# Substitutions in a nanobody designed against GvpO

## Starting design

The starting design is a 116-residue nanobody (VHH) modelled against the gas vesicle synthesis protein GvpO of Haloquadratum walsbyi. All structures are predictions, and every effect on binding is computed from them, not measured.

Target sequence: MSEENKHEGETETVADTETVEPIGIIEAQECAKTAAEELFDHDFKSVIKAETNDNNEWRAVIELVERRAVPDTQDIIGRYELNLTTTGNVAGYELLERYQRGDMKEEI

Starting nanobody: QVQLQESGGGLVQAGGSLRLSCVASGRTFPLDLMVWFRQAPGKERKFVAAINRRGTLYAESVKGRFTISRDNAKNTVHLQMNSLKPEDTAVYYCHSEDYESPATYWGKGTQVTVSS

Computed backbone of the complex, before any changes:
Amino acid sequence: MSEENKHEGETETVADTETVEPIGIIEAQECAKTAAEELFDHDFKSVIKAETNDNNEWRAVIELVERRAVPDTQDIIGRYELNLTTTGNVAGYELLERYQRGDMKEEI
Amino acid sequence: QVQLQESGGGLVQAGGSLRLSCVASGRTFPLDLMVWFRQAPGKERKFVAAINRRGTLYAESVKGRFTISRDNAKNTVHLQMNSLKPEDTAVYYCHSEDYESPATYWGKGTQVTVSS
Repeated sequence: MSEENKHEGETETVADTETVEPIGIIEAQECAKTAAEELFDHDFKSVIKAETNDNNEWRAVIELVERRAVPDTQDIIGRYELNLTTTGNVAGYELLERYQRGDMKEEI
Repeated sequence: QVQLQESGGGLVQAGGSLRLSCVASGRTFPLDLMVWFRQAPGKERKFVAAINRRGTLYAESVKGRFTISRDNAKNTVHLQMNSLKPEDTAVYYCHSEDYESPATYWGKGTQVTVSS
């Protein structure tokens, strides 16, 4: 009667489901940092903004220290937009601006 | 100034392969970051793969199928695209950044069309 224990394997092989579990803001910031560290050869400074769109895709605005100077008020900061998927993988990026640390821009 | 020129696009059947090249000219300075983006009709431009001094990074949709590589002596980056799917159909753009200046560089793109 219970001879059909082999039938279960067939349903499992195609069930590598592409279930998308959206990440939250803490994980999105960690993914943004990881992506920035893989893409750029600069020290990560901060995530200054992270938000989702209507499709739960992430937009993160980050800052990197791209060039260190003496005094450090003359450091060059790069501000980038990173686009991440709902699961935190890199979907795109764009350099927004570069500025001197002494000319700090704290508002968006 | 720096100019990026892509080549190697074309029409290919699903499951096939193409190799894209991007040649940078106008400077002999090695580029810091070389990136491939692609843009399907009516869609936003999307990241495909990047290469820098430390390694490579791939979008999940192409990982295992596409390989980015570079030849610094020729200021050229390549994208080997295997196991192509219709959803890979797009204009592929070469992009580069010079970390020491605000300048970024984009090529004009090369069309890749994958038929089923």

Numbering is sequential along each chain and follows no antibody scheme.

The nanobody lies across a helix end, the following loop and neighboring strands of GvpO. Its CDR2 meets target residues Glu37 to Asp41 through backbone hydrogen bonds, salt bridges and packing. Framework Phe47 rests on target Leu39, Val90 and Ala91 and forms a backbone-to-backbone hydrogen bond with Ala91. CDR1 and framework Phe37 reach target Phe40 and Tyr93, while CDR3 extends from the target's Phe40 loop to Tyr80 and Leu95.

Each variant is built on and compared with the baseline, the best design up to that point. Substituted residues always belong to the nanobody.

## Asn52 to Ser and Leu57 to His

In CDR2, Asn52 hydrogen-bonds to the backbone of target Glu38 and Leu39, and Leu57 packs against the same residues. The predicted effect of replacing both is strongly negative, and no reliable binding pose emerges. Serine may be too short to reach the backbone, and histidine too polar for the packing site, but their effects cannot be separated.

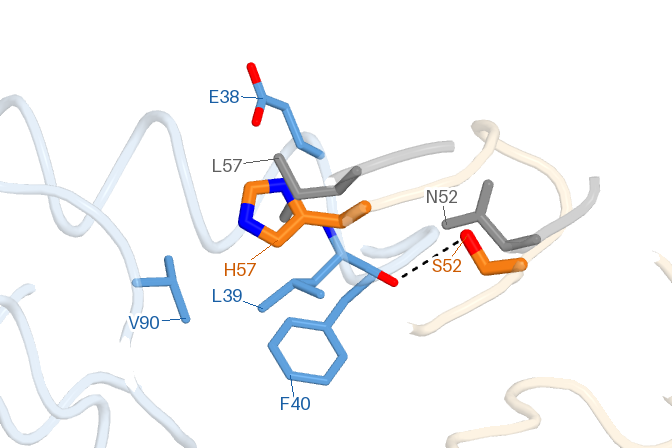
Asn52 to Ser and Leu57 to His near Glu38, Leu39, Phe40 and Val90, with old side chains in gray, new ones in orange and target residues in blue. These views use one predicted model apiece and draw its polar contacts as dashes; only those that persist from model to model count as bonds in the text.

## Leu57 to Asn

This variant changes only Leu57, which covers target Glu38 and Leu39 at the helix end. Predicted affinity decreases sharply, and the complex is no longer modelled with confidence. Asparagine is close to leucine in size, so the likely problem is a polar amide placed against nonpolar surface.

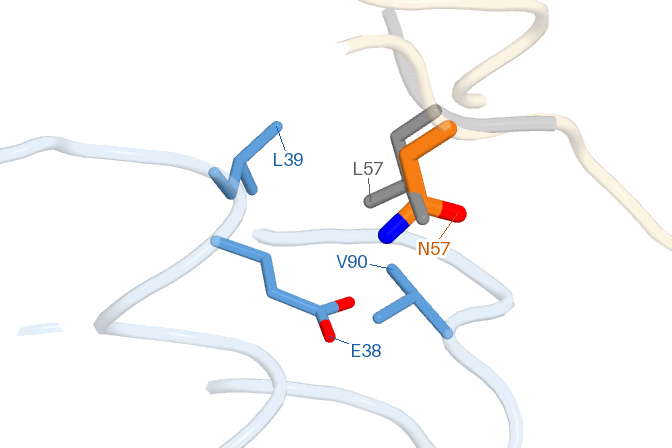
Leu57 to Asn beside target Glu38, Leu39 and Val90.

## His95 to Trp and Thr104 to Met

Both substitutions lie in CDR3, where His95 packs against target Tyr93 and Thr104 against target Leu95. The pair is heavily disfavored by the calculation, which finds no dependable placement for the nanobody. Both new side chains are larger and may crowd the target's strand, although either could be responsible.

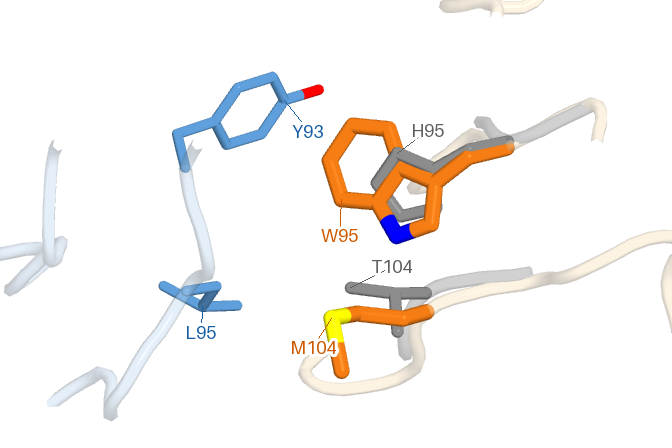
His95 to Trp and Thr104 to Met near target Tyr93 and Leu95, with the variant superimposed on the baseline pose.

## Val35 to Met and Ala59 to Ile

Val35 in CDR1 contacts target Tyr93, and Ala59 in CDR2 just grazes target Val90. The variant ranks far lower, with an uncertain binding mode. The substitutions remain hydrophobic but add volume, so a shortage of room at one or both sites is plausible.

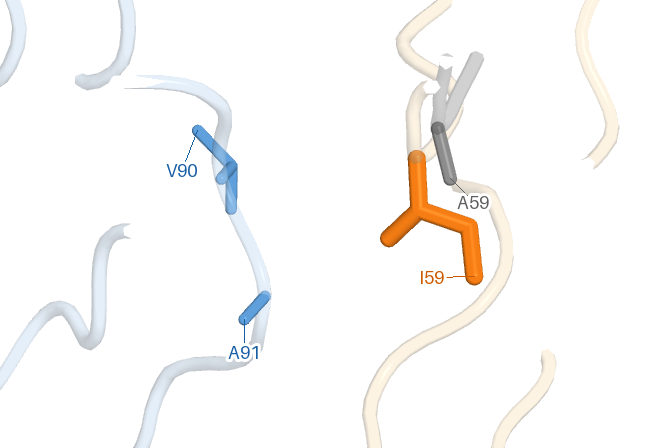
Ala59 to Ile beside target Val90 and Ala91.

## Ala50 to Met and Arg54 to Asn

Ala50 makes marginal contact with target Leu39. Arg54, also in CDR2, hydrogen-bonds to the backbone of target Glu37 and Phe40 and forms a salt bridge with Asp41. The modelled interaction gets much weaker, and no trustworthy pose remains. Methionine may not fit where alanine sits, and asparagine cannot supply the salt bridge; this comparison does not show which matters.

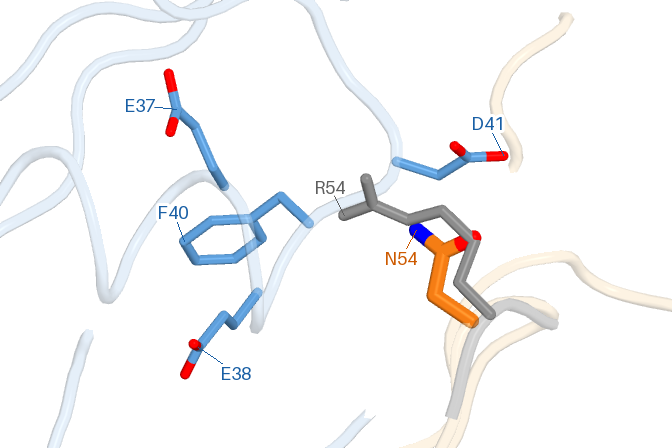
Arg54 to Asn near target Glu37, Glu38, Phe40 and Asp41.

## Leu57 to Gln

Glutamine replaces the leucine lying on target Glu38 and Leu39. The predicted effect is large and negative, again without a well-defined complex. A longer amide fares as poorly as asparagine, which suggests that polarity matters more here than reach.

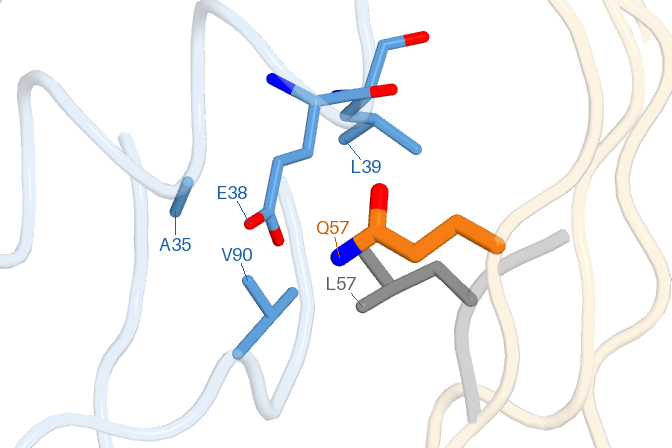
Leu57 to Gln with target Ala35, Glu38, Leu39 and Val90.

## Ser101 to Val and Thr104 to Glu

In CDR3, Ser101 brushes target Arg98 and Thr104 rests on target Leu95. Predicted affinity increases, and both substitutions enter the baseline.

Val101 still only brushes Arg98, and Glu104 keeps the Leu95 contact. Elsewhere, nanobody Arg54 gains a hydrogen bond to the backbone of target Glu38. The nearly unchanged local contacts do not explain the gain, and neither substitution can be credited alone.

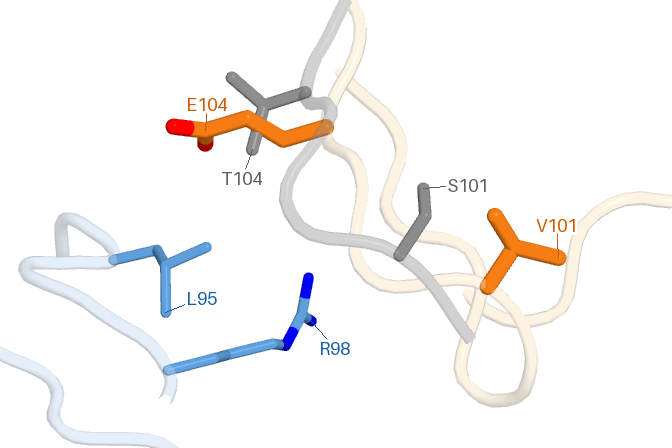
Ser101 to Val and Thr104 to Glu near target Leu95 and Arg98.

## Glu100 to Trp

Glu100 in CDR3 has no persistent contact with the target. With tryptophan in its place, the variant ranks about level with the baseline and is not carried forward. Trp100 makes a backbone hydrogen bond with target Arg67, but the large ring finds no steady packing partner, which may be why it adds so little.

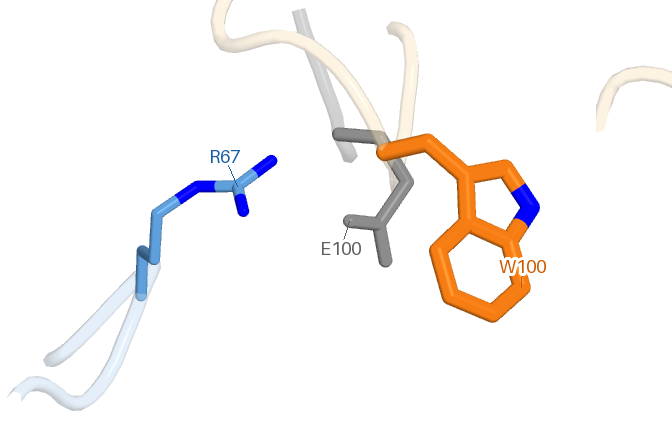
Glu100 to Trp beside target Arg67.

## Val35 to Ile and Glu97 to Ile

Val35 packs on target Tyr93. In the current baseline, Glu97 of CDR3 hydrogen-bonds to target Tyr80 and pairs with target Arg98 in a salt bridge. The calculation strongly disfavors the variant and cannot place it reliably. An isoleucine side chain can make neither polar interaction of Glu97. Added bulk at position 35 may also contribute, as it may have with methionine.

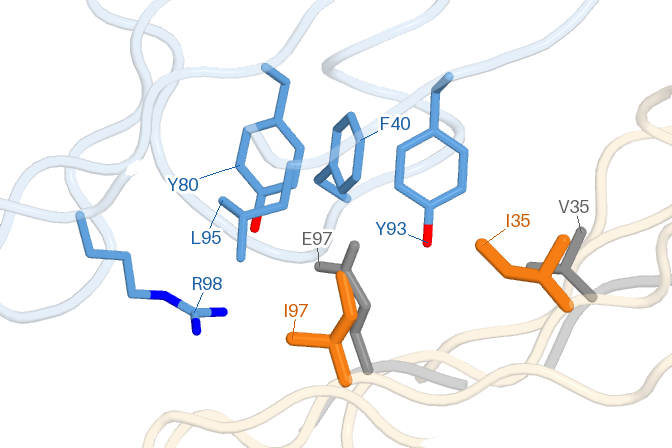
Val35 to Ile and Glu97 to Ile among target Phe40, Tyr80, Tyr93, Leu95 and Arg98.

## Leu33 to Ser and Arg53 to Asn

Leu33 in CDR1 lies against target Phe40, and Arg53 in CDR2 forms a salt bridge with the adjacent Asp41. Predicted affinity decreases greatly, leaving the pose unresolved. The variant gives up both a hydrophobic contact and a complementary charge at the same target loop, and either loss could account for the result.

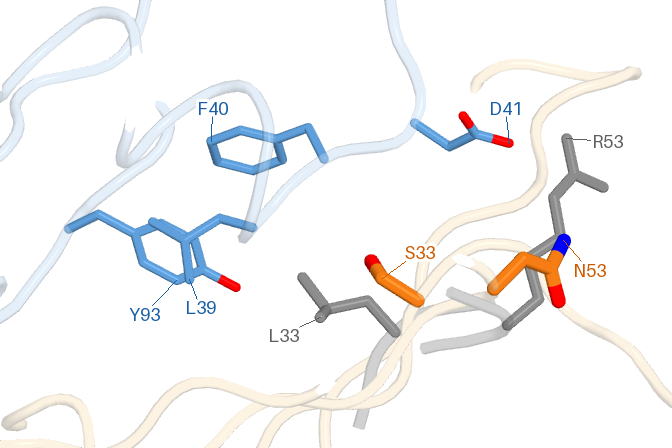
Leu33 to Ser and Arg53 to Asn near target Leu39, Phe40, Asp41 and Tyr93.

## Leu57 to Asn with Val101 and Glu104 present

Asparagine is now introduced into the updated baseline, where Leu57 touches target Val90 as well as Glu38 and Leu39. The variant ranks far lower and lacks a credible pose. The CDR3 substitutions apparently cannot compensate for a polar residue on this patch.

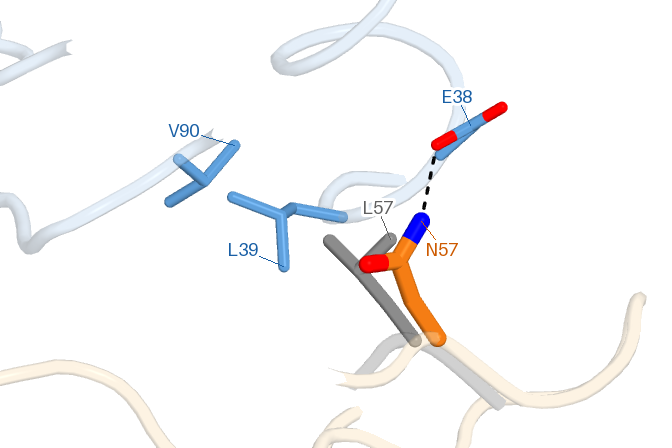
Leu57 to Asn in the updated baseline, beside target Glu38, Leu39 and Val90.

## Leu33 to Val

Leu33, which packs on target Phe40, is shortened with no accompanying substitution. The modelled interaction becomes much weaker, and the binding mode is uncertain. Valine is still hydrophobic, but it is shorter and branches closer to the backbone. The contact with Phe40 therefore probably depends on leucine's reach and shape.

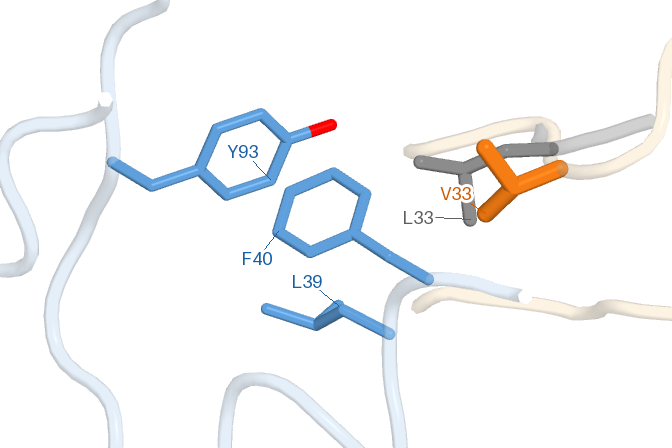
Leu33 to Val near target Leu39, Phe40 and Tyr93, with the variant overlaid on the baseline pose.

## Leu57 to Val and Pro102 to Phe

Leu57 contacts target Glu38, Leu39 and Val90, while Pro102 in CDR3 packs on target Arg98. The predicted effect is strongly positive, and this variant becomes the baseline.

Val57 stays on Glu38 and Leu39 but loses Val90. Phe102 packs against target Glu66, Arg67, Ile76 and Arg98 and makes a backbone hydrogen bond with Arg98. Nanobody Glu100 also gains a backbone hydrogen bond with Arg67, so that bond does not require tryptophan.

An aromatic ring suits isoleucine and the aliphatic stems of charged side chains, making the broader CDR3 contact a plausible source of the gain. Neither substitution is tested alone, however.

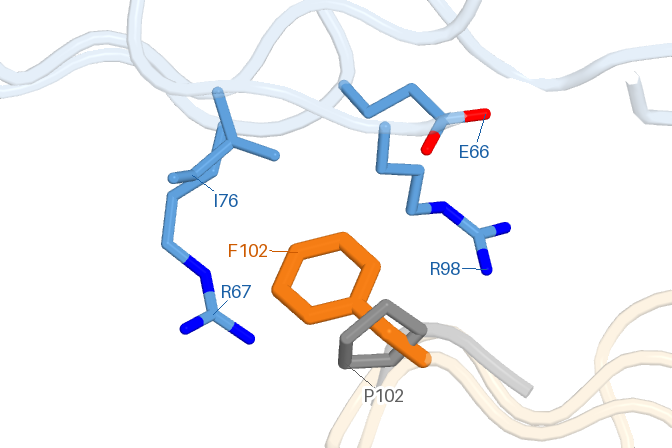
Pro102 to Phe among target Glu66, Arg67, Ile76 and Arg98.

## Arg54 to Ser

Arg54 now hydrogen-bonds to the backbone of target Glu37, Glu38 and Phe40 and retains its salt bridge with Asp41. Predicted affinity is essentially unchanged with serine, and the baseline keeps arginine.

Ser54 hydrogen-bonds to target Asp41. Nanobody Asn52 gains packing and Arg53 a backbone hydrogen bond with the same aspartate, while nanobody Glu97 gains packing on target Tyr80. These adjustments may offset the lost contacts. The tolerance casts some suspicion on Met50 in the earlier variant with Asn54, although both the baseline and the replacement differ.

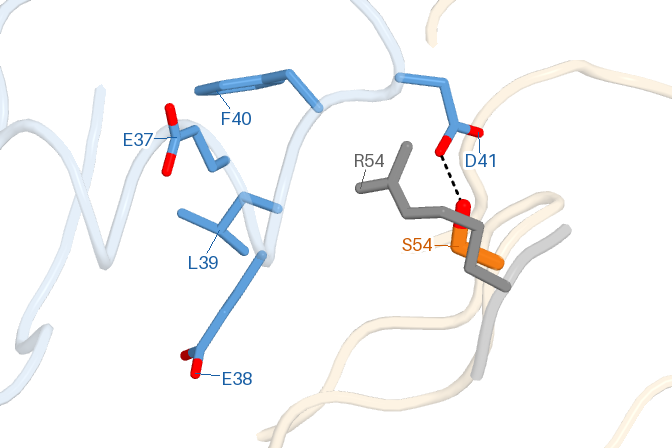
Arg54 to Ser along target Glu37, Glu38, Leu39, Phe40 and Asp41.

## Tyr99 to Phe

Tyr99 in CDR3 packs on target His42 in this baseline; its initial hydrogen bond to the backbone of target Leu39 is no longer present. Removing the hydroxyl is favored by the calculation, and Phe99 is carried forward. The ring now packs on target Phe40 and Glu66 as well as His42. Without a polar tip to accommodate, it probably settles more closely against the loop.

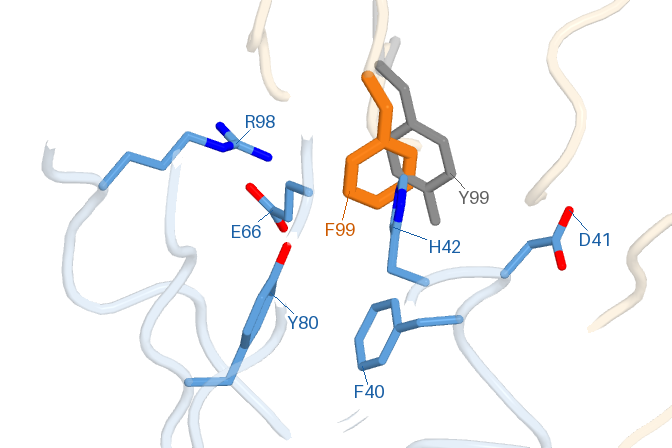
Tyr99 to Phe with target Phe40, Asp41, His42, Glu66, Tyr80 and Arg98.

## Val57 to Lys

Val57 packs on target Glu38 and Leu39. With lysine, the modelled interaction gets far weaker, so valine is retained.

Lys57 forms a salt bridge with target Glu38 and packs on Ala35, Leu39 and Val90, and nanobody His95 gains a hydrogen bond to target Tyr93. These contacts do not themselves explain the decline. The cost of bringing a charge onto a largely nonpolar patch may outweigh them, consistent with the other polar replacements at this position.

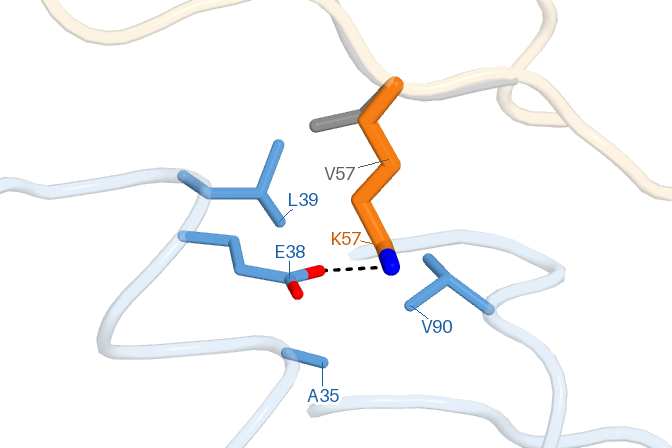
Val57 to Lys near target Ala35, Glu38, Leu39 and Val90.

## Final design

The best design is the Tyr99 to Phe variant, which also carries Leu57 to Val, Ser101 to Val, Pro102 to Phe and Thr104 to Glu. It ranks far higher than the starting nanobody, and its interface is predicted with confidence.

Final nanobody: QVQLQESGGGLVQAGGSLRLSCVASGRTFPLDLMVWFRQAPGKERKFVAAINRRGTVYAESVKGRFTISRDNAKNTVHLQMNSLKPEDTAVYYCHSEDFEVFAEYWGKGTQVTVSS

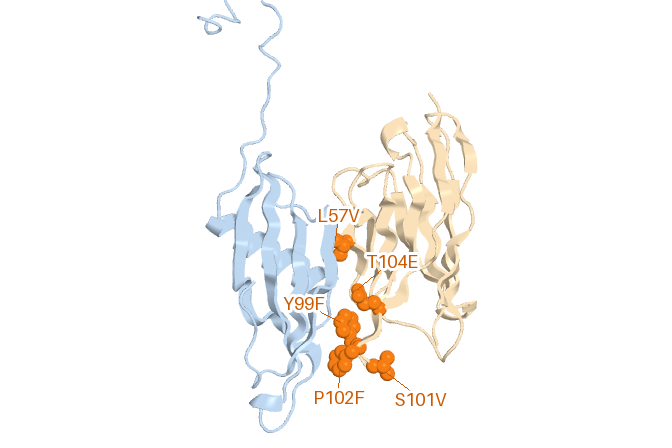
The final complex, with GvpO in pale blue, the nanobody in pale orange and side chains that differ from the start as orange spheres.

## What the predictions favor against GvpO

The predictions favor close nonpolar packing around target Leu39 and Phe40. Nanobody position 57 suits leucine or valine, position 33 prefers leucine to valine, and position 99 prefers phenylalanine to tyrosine. Phe102, on target Arg67, Ile76 and Arg98, belongs to the most beneficial pair of substitutions. Nanobody Val35, Phe37 and Phe47 cover target Tyr93, although the phenylalanines are never varied.

Polar contacts accompany this packing. Nanobody Asn52 binds the backbone of target Glu38 and Leu39, and nanobody Glu97 engages target Tyr80 and Arg98. Both appear worth keeping, though each is replaced only as part of a pair. Position 54 accepts arginine or serine opposite target Asp41, and position 100 accepts glutamate or tryptophan. Like charges remain close between nanobody Asp32 and target Asp41, and between nanobody Glu97 and target Glu66, at unknown cost.

The clearest thing to avoid is a polar or charged side chain at position 57, even one that makes a salt bridge. Shortening Leu33 is also disfavored. Added bulk at positions 35, 50, 59 and 95 warrants caution, on the weaker evidence of paired substitutions.